A minibinder against an NADPH-dependent ferric siderophore reductase

The starting design is a helical minibinder of 72 residues, set against an NADPH-dependent ferric siderophore reductase from Microbacteriaceae.

Target: MTTPIRRAHRTRVLDLPHYLIAGDESSLSEVELGIATLPLCAKGRIFVEVESADQIVLLDAPPRMVVSWFVRESASGALSLPGEKISRAAAAWASEMLVEDHATGVTPGVQAWLVGSERTMDGIREVLSDSVDNASVLSAHSFQL

Starting design: LLLKLVSRVLKSNNKEALRKLIKIIKYIKRHFYDKIGKGYEKPKGKEGAKDLEEFEKFLEEIRRIFFQYLQA

In silico complex, binder last:
């Protein structure tokens, strides 16, 4: 491969962290608090995994935050394992959006707020540990314990 | 102050208190942004810009408190 130096493309990545908020049906209130305290210009993702589609609620997120819902119960009634869908989504997001700038070796920063069951959080923590060098990760159980 | 309420709610591990806090924050946030955007707002944008800066620092402080108490 030819090797022109590509310094110009990395500066924008260092200016803004990506916010990641992740939870499940046990932590919807904690997810909402995280959202309510985001600045208007926050960008990133909100991932929520629930057992059934009737647990989906309206989340009032800033316009640059994308909300994605993952339902463990399929149309056939089969259930995916807790954390399975949400961690797969986190992996896809990290691989697409948090790409290292080979000219500088710097990846975008992530501030992650993971709340919910341990199964919900485990896969996401592993994705962030494996794929994101500049992650600040906070994880906690929901208040229901 | 609202910041003391935030700390108390998070220490209490009480979902109802948390839901009430979220409603208060959303109400303040909506009222503030509506005030900035309404046509009866005074034309002095410098004072509105300072108020916005203070408000978003307040939200940042709530996030910091939230971050501290979820760290376990």
């Amino acid at each position: 491969m030819t090797t022109p130096i590509r310094r110009a493309h990395r500066t924008r990545v260092l200016d803004l962290p990506h916010y990641l908020i992740a939870g499940d049906e046990s932590s919807l209130s904690e997810v909402e608090l995280g959202i309510a305290t985001l600045p208007l210009c926050a960008k990133g993702r909100i991932f929520v995994e629930v057992e059934s589609a009737d647990q989906i609620v309206l989340l009032d997120a800033p316009p640059r935050m994308v909300v994605s819902w993952f339902v463990r119960e399929s149309a056939s009634g089969a259930l995916s394992l807790p954390g399975e869908k949400i961690s797969r989504a986190a992996a896809a997001w990290a691989s697409e959006m948090l790409v290292e700038d080979h000219a500088t070796g710097v990846t975008p920063g992530v501030q992650a707020w993971l709340v919910g069951s341990e199964r919900t959080m485990d896969g996401i923590r592993e994705v962030l540990s494996d794929s994101v060098d500049n992650a600040s990760v906070l994880s906690a159980h929901s208040f229901q314990l | 102050l609202l910041l003391k309420l935030v700390s108390r709610v998070l220490k209490s591990n009480n979902k109802e208190a948390l839901r009430k806090l979220i409603k208060i924050i959303k109400y303040i946030k909506r009222h503030f942004y509506d005030k900035i955007g309404k046509g009866y707002e005074k034309p002095k944008g410098k004072e509105g810009a300072k108020d916005l800066e203070e408000f978003e620092k307040f939200l940042e402080e709530i996030r910091r408190i939230f971050f501290q108490y979820l760290q376990a």

The binder's second helix lays L18, I22 and I25 along the target helix running from S29 to T37. Binder K15 forms a salt bridge with target E30, and binder K29 hydrogen-bonds to the backbone of target A36 and L38. From the third helix, L59, I62 and R63 gather around target T37, while F66, F67 and L70 cover a largely hydrophobic patch formed by target L33, W113, L138, A140 and F143. All structures and effects described here are computed, and none has been confirmed by experiment.

The first design carries two binder mutations, K29E and A72P, and the modelled interface deteriorates sharply. K29 had bonded to the target backbone and the terminal A72 had grazed target S139, but now the binder cannot be placed reliably. Glutamate cannot donate lysine's hydrogen bonds, and proline restricts the backbone, so either could contribute.

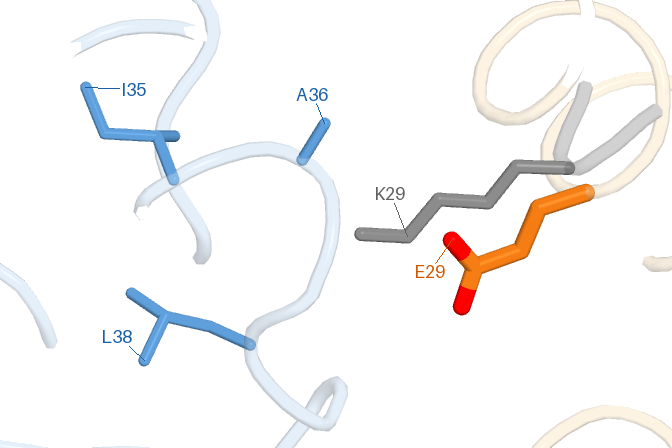
K29E laid onto the earlier pose near target I35, A36 and L38, with the old side chain gray, the new one orange and target residues blue. These views use one predicted model apiece and draw its polar contacts as dashes; some don't hold up in repeat predictions, and the text doesn't count them.

With L10V, in the first helix, the modelled interface improves. Valine only brushes target F143, as leucine did. Nearby, binder N13 gains contact with target Q144, including a backbone hydrogen bond, while binder K15 stops resting against that residue. Binder F66 also reaches target E30. The smaller side chain may let its neighbours settle differently. This becomes the best design so far.

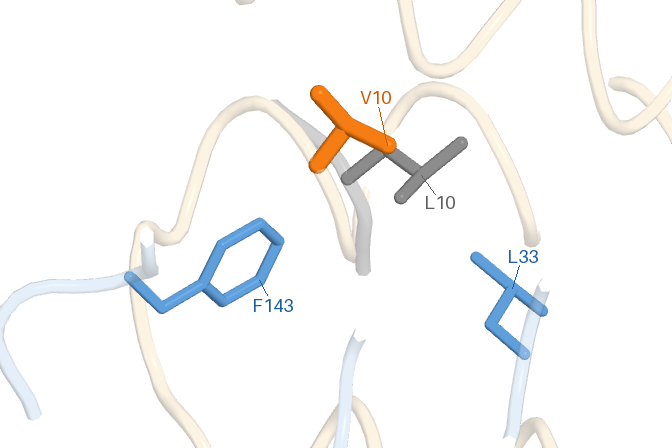
L10V with target L33 and F143.

Y33M, in the second helix, leaves the modelled interface essentially unchanged. Tyrosine lay against target L40 and hydrogen-bonded to its backbone, whereas methionine keeps only the packing. Nonpolar contact seems sufficient here, but with no gain, tyrosine stays.

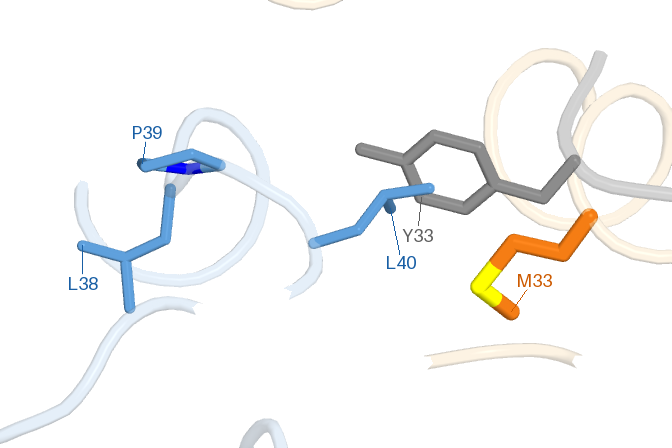
Y33M with target L38, P39 and L40.

Next comes I62K, and the modelled interface deteriorates markedly. Isoleucine rested on target T37, but lysine finds no lasting partner. The binder moves, making new contacts with target E30, L33 and T37 while its N13 loses target F143 and Q144. A flexible, charged side chain is probably a poor cover for threonine's methyl group.

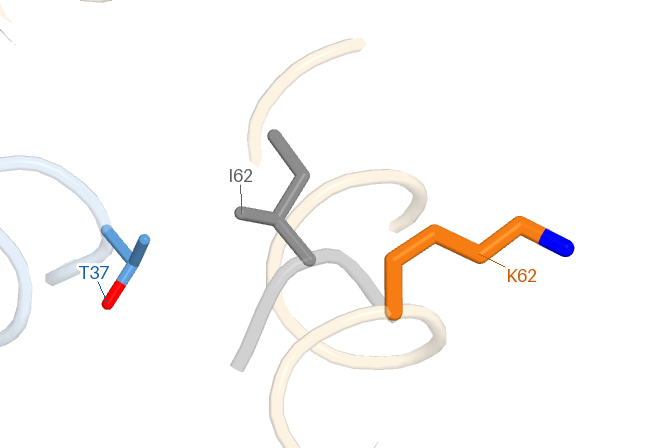
I62K with target T37.

When K29E is made alone on the best design so far, the modelled interface again deteriorates severely. The bonds to target A36 and L38 give way to an uncertain placement of the whole binder, with no proline needed. These target residues lie at a helix's C-terminal end, where exposed carbonyl oxygens would welcome an ammonium group and repel a carboxylate.

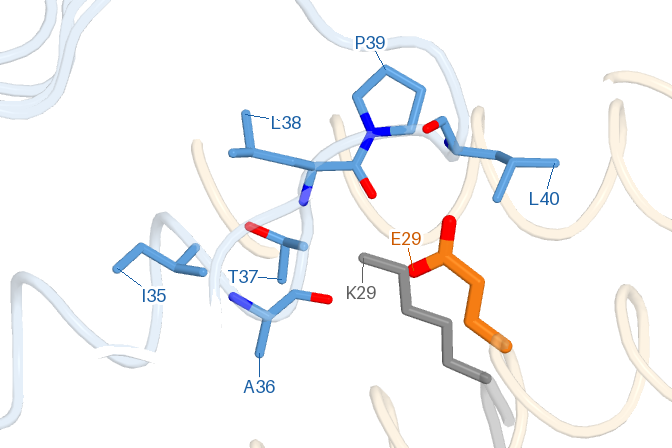
K29E laid onto the earlier pose, with target residues I35 through L40.

K29L also brings a large deterioration in the modelled interface, and again no dependable pose emerges. Leucine has no negative charge, yet it cannot bond to the target backbone either. Repulsion alone therefore seems an incomplete explanation: the position appears to need lysine's hydrogen bonds, its positive charge, or both.

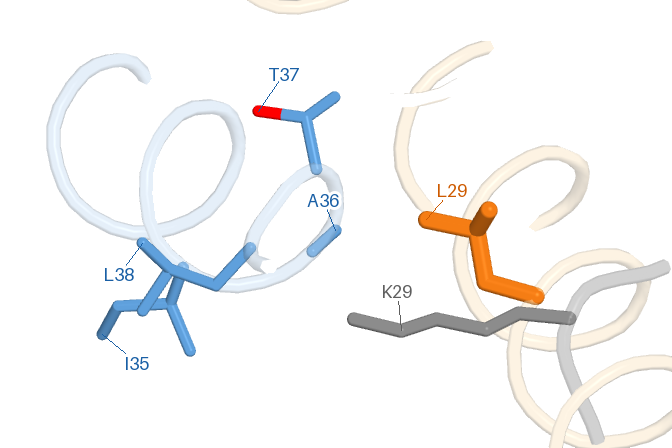
K29L laid onto the earlier pose, with target I35, A36, T37 and L38.

After R63M, the modelled interface holds about level. Methionine preserves arginine's contact with target T37 and W113 but gives up its hydrogen bond to the T37 backbone, and binder N13 and K15 lose some contact with the target's tail. The long nonpolar stretch of the side chain may matter more than its charged tip. Arginine is retained.

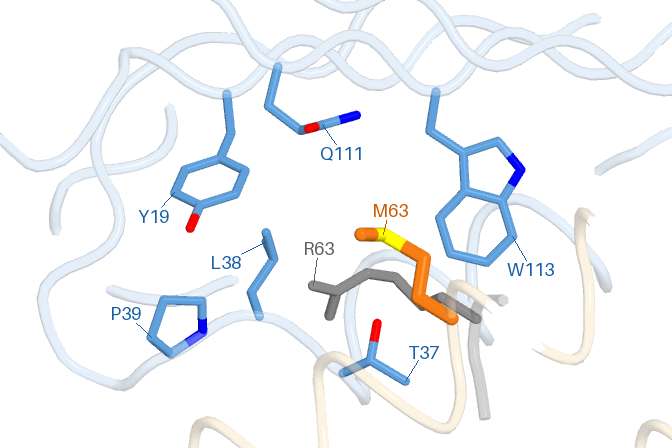
R63M with target Y19, T37, L38, P39, Q111 and W113.

Pairing L59F with A72T makes the modelled interface deteriorate greatly. Phenylalanine still meets target T37, as leucine did. In the best design so far, A72 makes a backbone-to-backbone hydrogen bond with target S139 and touches target A140 and H141, all of which threonine loses. Binder E56 also loses its bond to the backbone of target L40. Added bulk at either site could be responsible.

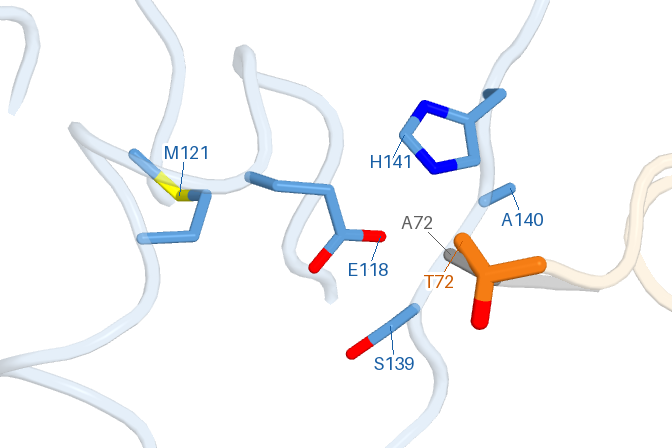
A72T with target E118, M121, S139, A140 and H141.

The following design combines F66R and L70I, and the modelled interface deteriorates steeply. F66 had nestled among target E30, L33, W113 and F143, whereas arginine bonds to the backbone of target L138. Isoleucine loses leucine's contact with target F143. The binder repositions, and its N13 leaves the target's tail. A charge on this hydrophobic patch is a plausible cause, although the two mutations are not separated.

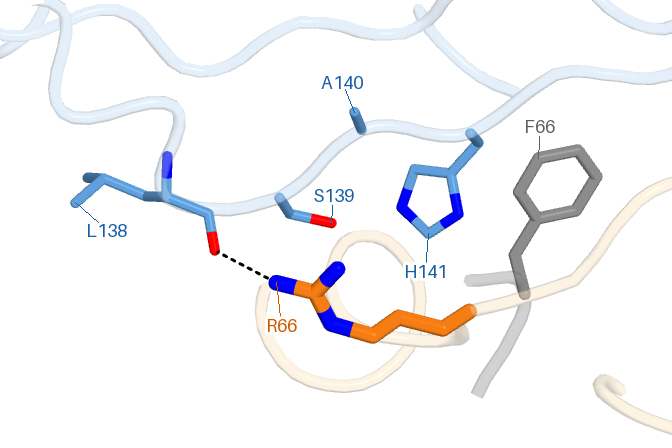
F66R with target L138, S139, A140 and H141, the old binder laid onto the new pose.

With N13G, in the loop after the first helix, the modelled interface deteriorates. Asparagine lay against target F143 and Q144 and bonded to the Q144 backbone, but glycine only skims them. Binder K15 also loses a hydrogen bond to the backbone of target F143. In this pose, removing the side chain seems to loosen the loop's hold.

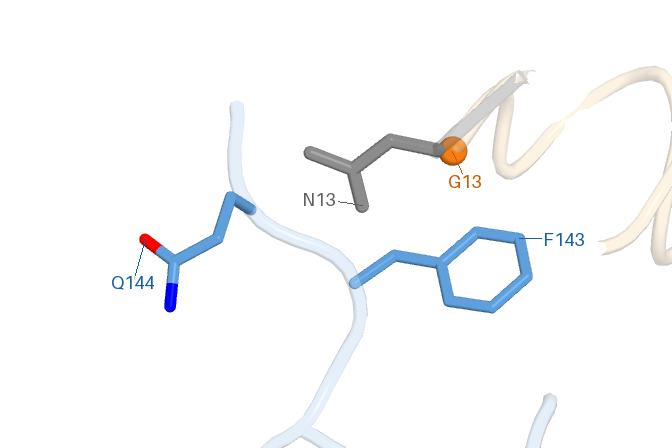
N13G with target F143 and Q144.

K29E together with R63G produces a severe deterioration of the modelled interface, leaving no credible placement. Glycine removes the side chain that spanned target T37 and W113, and glutamate removes the donor to target A36 and L38. Since K29E is so damaging alone, little can be learned about glycine here.

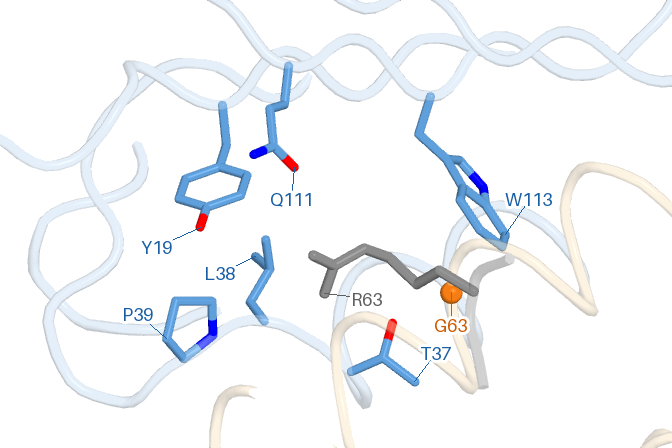
R63G laid onto the earlier pose, with target Y19, T37, L38, P39, Q111 and W113.

F66Y adds a hydroxyl to the ring, and the modelled interface improves. Tyrosine stays against target L33 and W113, though in this model it leaves target E30 and F143. As the binder resettles, its I25 reaches target T37, its K29 bonds to the backbone of target I35, and its E41 forms a salt bridge with target R64. These gains apparently outweigh the loss of binder N13's contacts with the tail. The hydroxyl has no evident partner, so its benefit may be indirect. F66Y joins L10V in the best design so far.

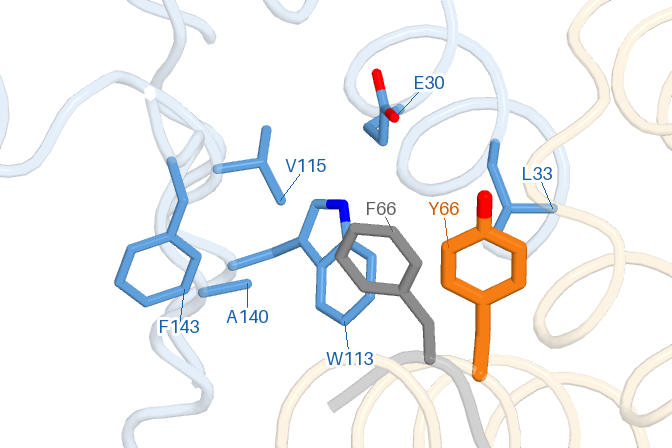
F66Y with target E30, L33, W113, V115, A140 and F143.

The modelled interface improves when N14S and F67V are introduced together. Neither asparagine nor serine at binder position 14 engages the target consistently. Valine keeps phenylalanine's contact with target W113 and L138 but no longer reaches target S139 and A140. A compact side chain may fit more easily, or serine may suit the loop, but the contacts do not settle the question. Both mutations are carried forward.

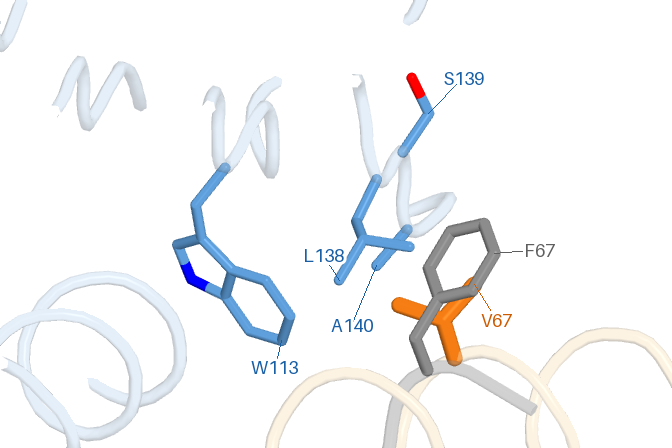
F67V with target W113, L138, S139 and A140.

Under E56L and L59K, the modelled interface deteriorates drastically. E56 had touched target P39, and L59 target T37, but the new design has no well-defined pose. As with I62K, lysine replaces a hydrophobic neighbour of target T37, which suggests a shared cause, though losing the glutamate may also matter.

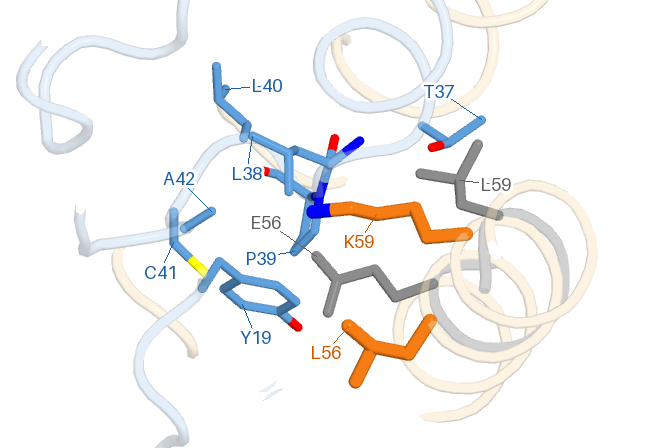
L59K and E56L laid onto the earlier pose, with target Y19 and residues T37 through A42.

V67Q causes the modelled interface to deteriorate. Glutamine keeps target L138 and reaches target S139 but loses target W113. Farther away, the contact of binder Y40 with target L40, the salt bridge to target R64 and the bond from binder R63 to target Q111 disappear. Both valine and phenylalanine lay against the tryptophan, suggesting that this site prefers a nonpolar group.

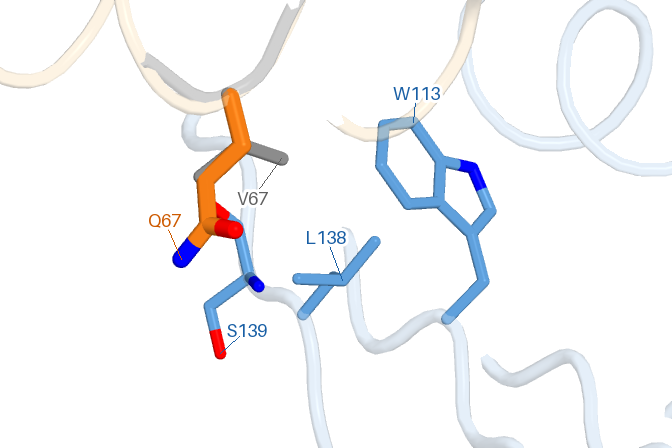
V67Q with target W113, L138 and S139.

K26R makes no appreciable difference to the modelled interface. Arginine rests more fully against target A36, which lysine only grazed, but the extra contact seems to add little. Lysine is kept.

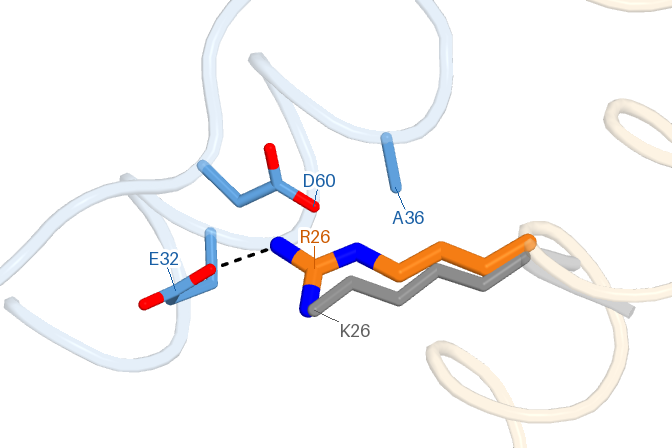
K26R with target E32, A36 and D60.

The best design overall carries L10V, N14S, F66Y and F67V. Its interface is confidently predicted and greatly improved over the start.

Final design: LLLKLVSRVVKSNSKEALRKLIKIIKYIKRHFYDKIGKGYEKPKGKEGAKDLEEFEKFLEEIRRIYVQYLQA

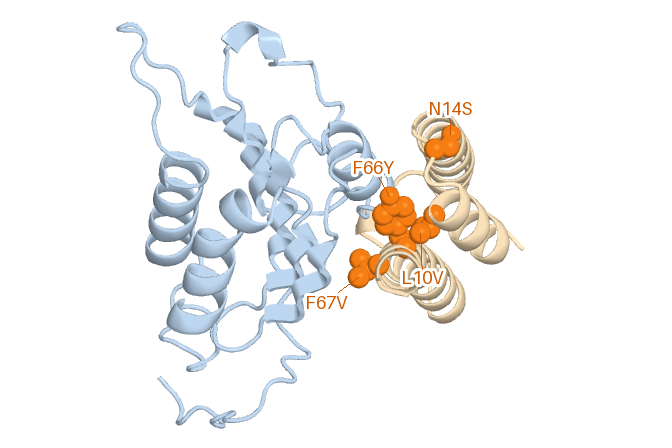
The final complex, with the target pale blue, the binder pale orange and side chains that differ from the start as orange spheres.

Against this target, the predictions favor a binder that covers the helix from S29 to T37 with hydrophobic side chains and caps its end with a positive hydrogen-bond donor. Binder L18, I22 and I25 line that helix, and K29 meets the backbone of target I35, A36 and L38. Aliphatic residues at binder positions 59 and 62 sit against target T37. Positions 33 and 63 tolerate methionine, which preserves their packing.

On the patch around target L33, W113 and L138, the predictions favor an aromatic ring at binder position 66, with tyrosine ahead of phenylalanine, and a nonpolar residue such as valine at 67. Binder L70 extends this contact, and binder E41 adds a peripheral salt bridge to target R64. The clearest changes to avoid are glutamate or leucine at 29, lysine at 62 and glutamine at 67. Glycine at 13 is unfavorable while that loop contacts the target's tail, and charged residues at 59 and 66 are suspect, though each was tested only alongside another mutation.